Mutations in a minibinder against a DUF1499 protein

The target is a DUF1499 domain-containing protein from Halodesulfovibrio.

Target sequence: MTSKDSNYTATTLDKTMEVDTSDSVLSPCPVSPNCVCSKLPQEDSHYVEPLVPKASTLAVFPKLVEYVQQLPKAELEEKASHYVRVSIRSMFLGFTDDLELFFAGDKIHVRSASRTGWYDFGVNRRRVESIRRYMENELDR

Starting binder sequence: NEAEEMLEILRGGEAERYYQALRRAIREQGYEELLEDFDLDPFKEFMSQLASSDDPETQEKFRRIMRLIRRELQ

Every structure and effect described here comes from a computer prediction of the complex, not from measurement.

1. Q: With the starting binder as the parent sequence, what comes of mutating Tyr31 to Asn, Phe46 to Leu and Arg64 to Glu?
A: The modelled interface deteriorates. In the parent, Tyr31 rests on target Met91 and Phe92, Phe46 meets target Phe95, Tyr119 and Phe121, and Arg64 hydrogen-bonds to the backbone of target Leu93. The mutant, which has no reliable placement on the target, gives up two rings and a hydrogen-bond donor, and any of these could matter.

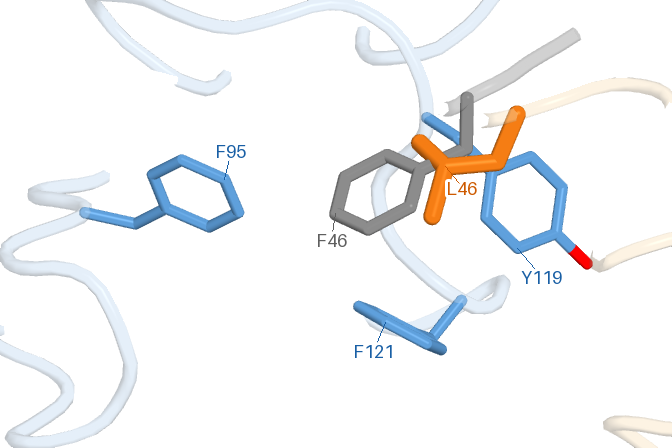
Phe46 to Leu, with the old side chain gray, the new one orange, and target Phe95, Tyr119 and Phe121 blue. Only one of the repeated predictions is pictured each time, with dashes for its possible hydrogen bonds; the discussion ignores those that don't recur across predictions.

2. Q: What does Glu33 to Gln do in the binder's third helix?
A: The modelled interface is essentially unchanged, so Glu33 stays. Both residues hydrogen-bond to target Arg126 through their backbone, which may be why the side chain's charge matters little. A new contact between binder Glu45 and target Trp118 brings no evident benefit.

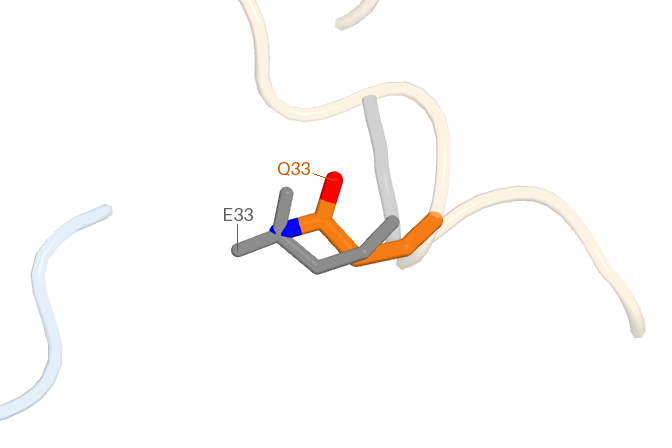
Glu33 to Gln, with no target residue near enough to draw.

3. Q: How does the binder fare with Tyr31 to Ser alone?
A: Its modelled interface deteriorates. The mutant's position is uncertain, but serine is probably too small and polar to replace a ring that reaches from a binder loop to the hydrophobic target residues Met91 and Phe92.

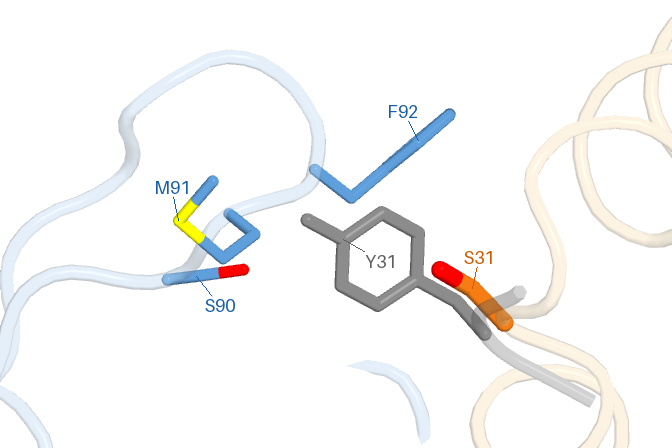
Tyr31 to Ser beside target Ser90, Met91 and Phe92.

4. Q: What follows from Glu36 to Asp, Phe38 to His and Arg64 to Ile?
A: Together they make the modelled interface deteriorate, and no dependable arrangement emerges. Glu36 only grazes the target in the parent, whereas Phe38 lies against target Tyr119 and Phe121. Histidine is more polar than phenylalanine, and isoleucine cannot make arginine's hydrogen bond to target Leu93, so either is a plausible cause.

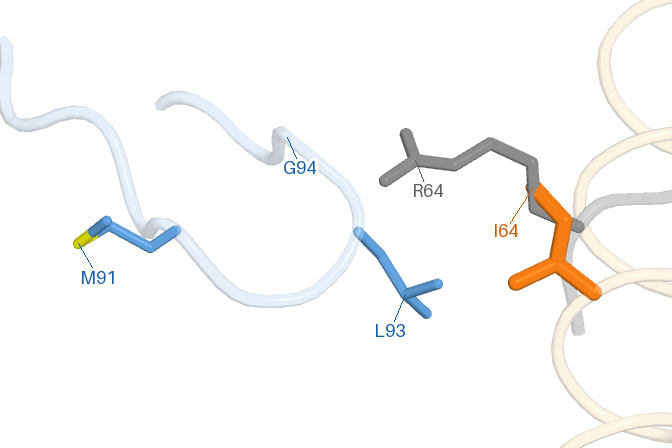
Arg64 to Ile near target Met91, Leu93 and Gly94.

5. Q: What is the effect of Leu34 to Pro?
A: The modelled interface deteriorates. Leu34 extends from the third helix to target Phe92 and Phe121. Proline has less reach and tends to disrupt helices, so both packing and local shape may suffer, though the mutant's placement is too uncertain to tell.

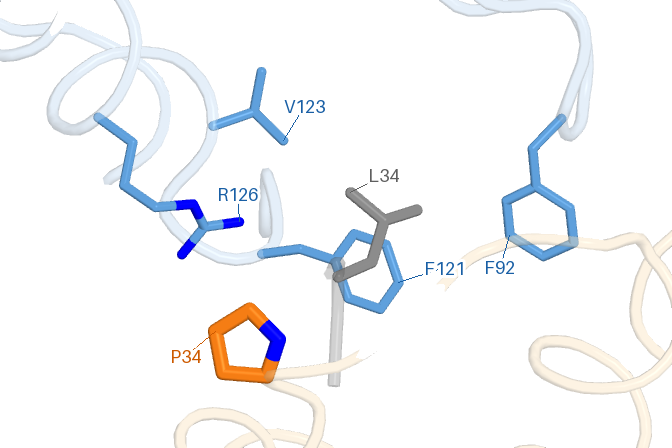
Leu34 to Pro, overlaid on the parent's pose, with target Phe92, Phe121, Val123 and Arg126.

6. Q: How does Leu68 to Phe, in the fifth helix, turn out?
A: Here the modelled interface deteriorates. Leu68 touches target Phe92, and although two rings can pack well together, this mutant finds no convincing fit. The site may lack room for a larger, stiffer side chain.

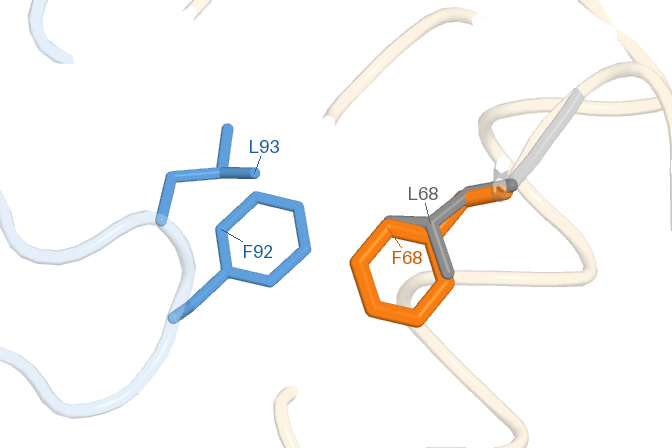
Leu68 to Phe, overlaid on the parent's pose, with target Phe92 and Leu93.

7. Q: What if Leu68 to Phe comes with Pro42 to Ala and Arg64 to Ser?
A: The modelled interface again deteriorates, and the new contacts cannot be read reliably. In the parent, Pro42 leans on target Tyr119 and Arg64 on target Leu93. Smaller residues may weaken both contacts, but Phe68 is unfavorable by itself, so their share is unknown.

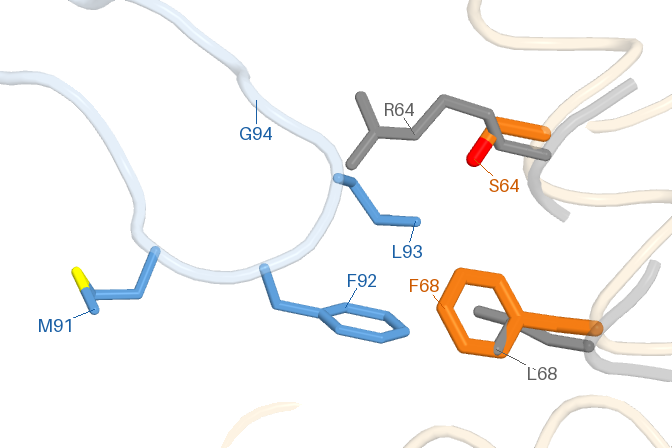
Arg64 to Ser and Leu68 to Phe, with target Met91, Phe92, Leu93 and Gly94.

8. Q: What does Gln49 to His do in the fourth helix?
A: The modelled interface improves greatly, and this mutant becomes the parent sequence. Both residues lie against target Trp118, but histidine's flat ring may suit the indole better than a flexible amide does. Contacts also appear elsewhere: binder Phe46 and Leu50 reach target Gly117, and binder Lys61 settles against target Leu93, suggesting a closer overall fit.

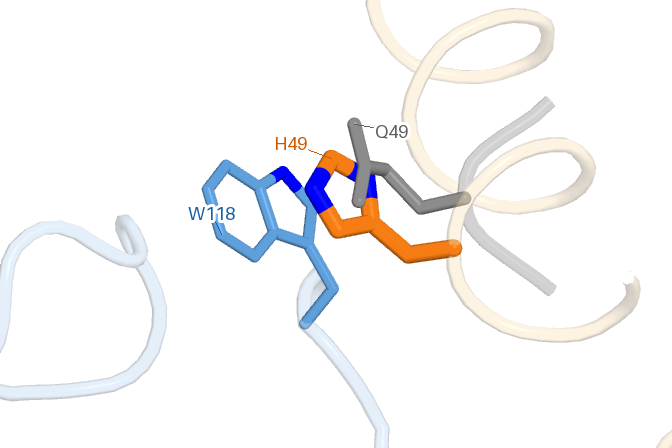
Gln49 to His beside target Trp118.

9. Q: What results from Tyr31 to Gln, Asp37 to Leu and Phe38 to Tyr?
A: The modelled interface deteriorates sharply, leaving the binder's position unresolved. Removing the ring beside target Met91 and Phe92 probably hurts, as it did with serine. Asp37, whose backbone hydrogen-bonds to target Tyr119, and Phe38, which touches the same tyrosine, change too, so the blame cannot be divided.

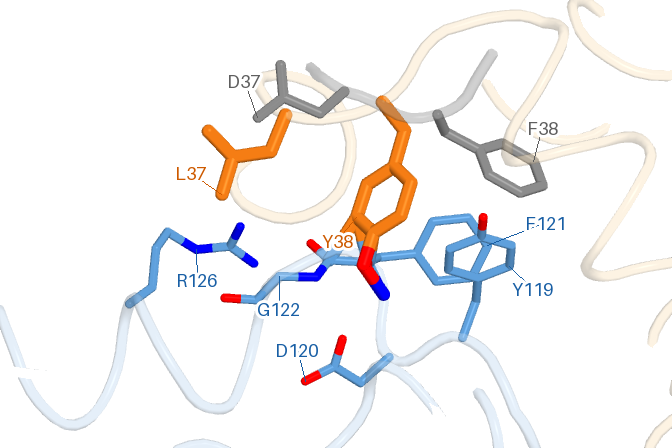
Phe38 to Tyr and Asp37 to Leu near target Tyr119, Phe121 and Arg126.

10. Q: What results from Tyr31 to Phe, Pro42 to His and Asp55 to Asn?
A: The modelled interface improves, and all three enter the parent sequence. Phe31 still covers target Met91 and Phe92, so the hydroxyl seems dispensable. His42 takes over proline's contact with target Tyr119, and residue 55 still only brushes target Thr116. Binder Phe46 loses target Phe95 and Gly117, and binder Leu50 also loses Gly117. These contacts do not explain the gain, and no single mutation can be credited.

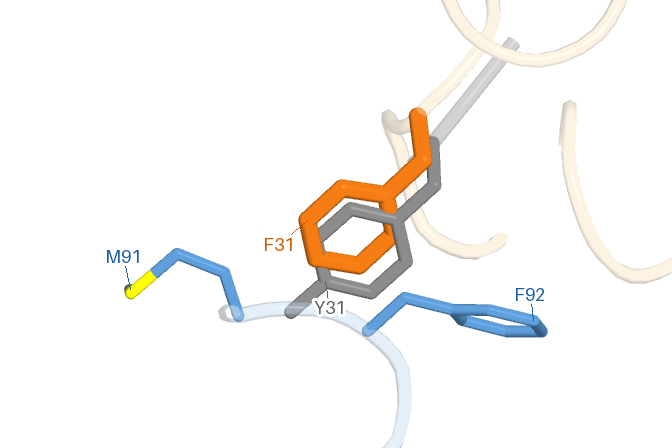
Tyr31 to Phe beside target Met91 and Phe92.

11. Q: How does a mutant with Phe31 to Gln, Phe38 to Tyr and Phe46 to Asn compare?
A: Its modelled interface deteriorates severely. Gln31 leaves target Met91 and scarcely reaches Phe92, while Tyr38 keeps both aromatic partners. Asn46 gains a hydrogen bond to the backbone of target Tyr119 but loses target Phe121. Elsewhere, binder Glu45 gains a hydrogen bond to target Trp118, and binder Asp37 loses its bond to Tyr119. The new polar contacts apparently cannot repay the lost hydrophobic packing.

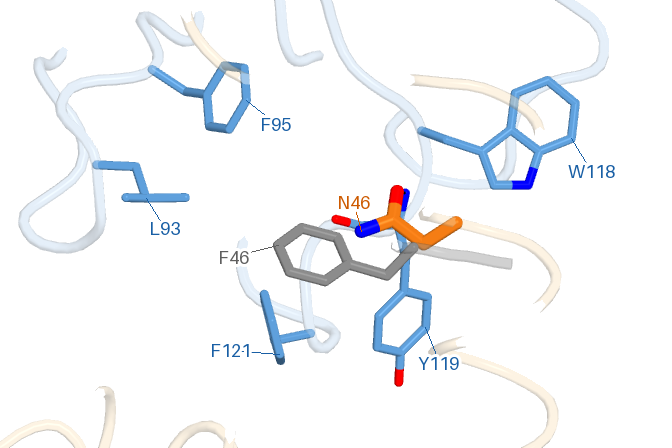
Phe46 to Asn among target Leu93, Phe95, Trp118, Tyr119 and Phe121.

12. Q: What happens with Phe46 to Ile alone?
A: The modelled interface deteriorates by a wide margin. Isoleucine still touches target Tyr119 and Phe121, so a change of partners is not the explanation. Hydrophobicity alone seems insufficient: a flat phenyl ring probably fits these aromatic residues better than a short, branched chain.

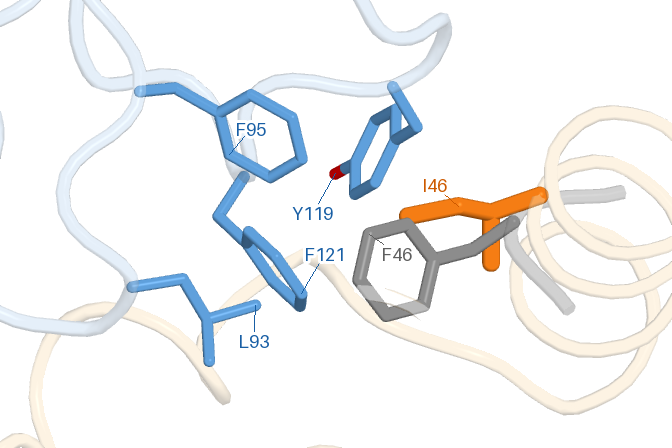
Phe46 to Ile among target Leu93, Phe95, Tyr119 and Phe121.

13. Q: What does Thr58 to Asp do in the fifth helix?
A: With it the modelled interface improves, and Asp58 joins the parent sequence. Threonine only skims target Thr116, whereas aspartate hydrogen-bonds to the backbone of target Gly117. A carboxylate is a good acceptor for a backbone NH and may anchor this target loop. In keeping with that, binder His49 now touches Gly117, and binder Phe46 regains target Phe95.

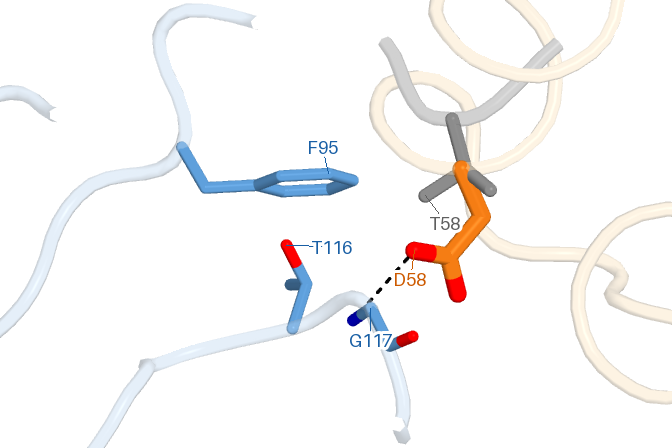
Thr58 to Asp near target Phe95, Thr116 and Gly117.

14. Q: What is the effect of Gly12 to Ser?
A: The modelled interface holds about level, and Gly12 is retained. Neither residue makes a consistent target contact from this binder loop, which probably explains the indifference.

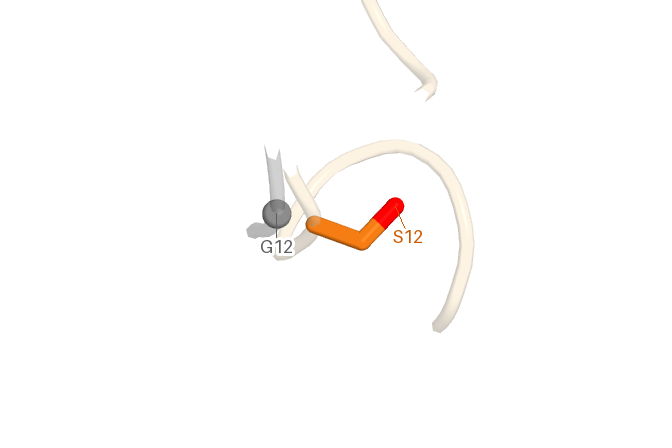
Gly12 to Ser, with no target residue near enough to draw.

15. Q: What comes of Asp37 to Ile, Phe38 to Met and His42 to Ile?
A: The modelled interface deteriorates steeply, with no trustworthy placement for the mutant. In the current parent, Asp37 forms a salt bridge with target Arg126, His42 hydrogen-bonds to target Tyr119, and Phe38 meets target Tyr119 and Phe121. Isoleucine side chains can make neither polar interaction, and methionine has no ring, so each mutation may contribute.

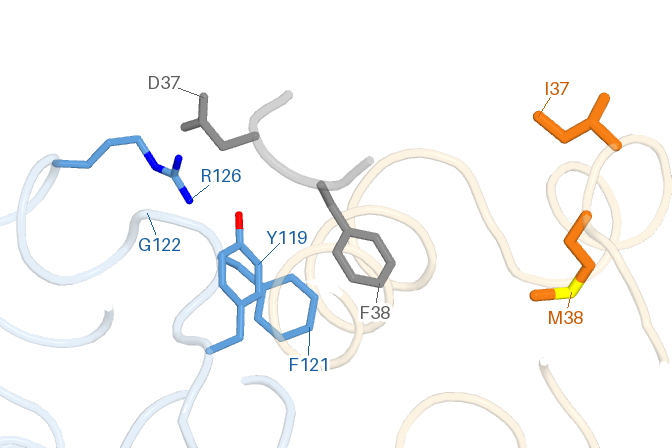
Asp37 to Ile and Phe38 to Met, overlaid on the parent's pose, with target Tyr119, Phe121 and Arg126.

16. Q: How do Phe31 to Leu, Phe46 to Tyr and Leu68 to Val fare together?
A: The modelled interface deteriorates greatly. Leu31 keeps target Met91 and Phe92, but the shorter Val68 no longer holds Phe92. Tyr46 retains target Tyr119 and Phe121 while losing Phe95 and Gly117, and binder His42 loses its hydrogen bond to Tyr119. The added hydroxyl may fit poorly, though its effect is not isolated.

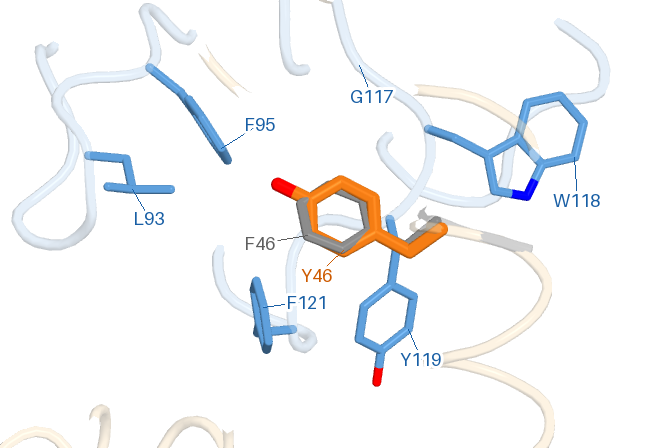
Phe46 to Tyr with target residues including Phe95, Gly117, Tyr119 and Phe121.

17. Q: What follows from Phe38 to Trp, His42 to Asp and Asp58 to Asn?
A: Under these mutations the modelled interface deteriorates sharply. Trp38 keeps target Tyr119 and Phe121, and Asn58 keeps the bond to target Gly117, but Asp42 touches Tyr119 without hydrogen-bonding to it. Binder Phe46 and His49 lose target Phe95 and Gly117, respectively. Extra bulk or relocated charge may shift the binder, but these causes cannot be separated.

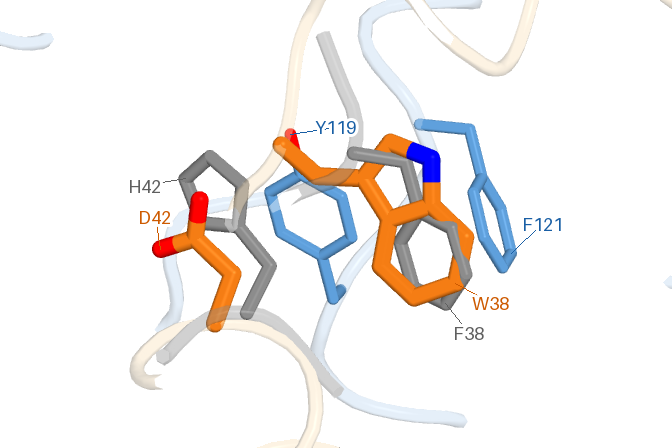
Phe38 to Trp and His42 to Asp beside target Tyr119 and Phe121.

The best design is mutant 13, which carries Tyr31 to Phe, Pro42 to His, Gln49 to His, Asp55 to Asn and Thr58 to Asp. Its interface is modelled with confidence and improves greatly on that of the starting binder.

Final sequence: NEAEEMLEILRGGEAERYYQALRRAIREQGFEELLEDFDLDHFKEFMSHLASSDNPEDQEKFRRIMRLIRRELQ

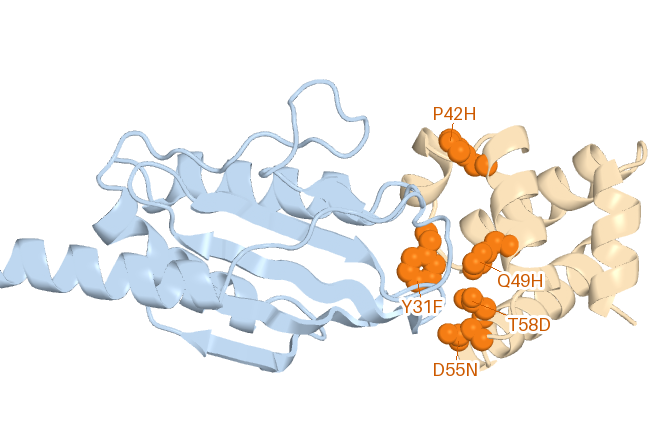
The whole final complex, with the target pale blue, the binder pale orange and side chains that differ from the start as orange spheres.

The predictions favor a binder that covers two largely hydrophobic target loops. Against target Met91, Phe92 and Leu93, they favor a ring at binder position 31, supported by aliphatic Ile26, Leu34, Ile65 and Leu68, with Lys61 and Arg64 donating hydrogen bonds to the target backbone. Against the target loop from Gly117 to Phe121, they favor phenylalanine at binder position 46, histidine at 49 and aspartate at 58, each supported by a single mutation. Binder Phe38 and His42 on target Tyr119, and binder Asp37 opposite target Arg126, also appear worth keeping, although that evidence comes only from combined mutations.

The predictions argue against serine at binder position 31, proline at 34, isoleucine at 46 and phenylalanine at 68. Every combination that removes the ring at 31 or replaces Phe38, Phe46 or Arg64 also fares worse. Overall, they favor closely fitted rings on this target's aromatic residues, with hydrogen bonds added alongside that packing and not at its expense.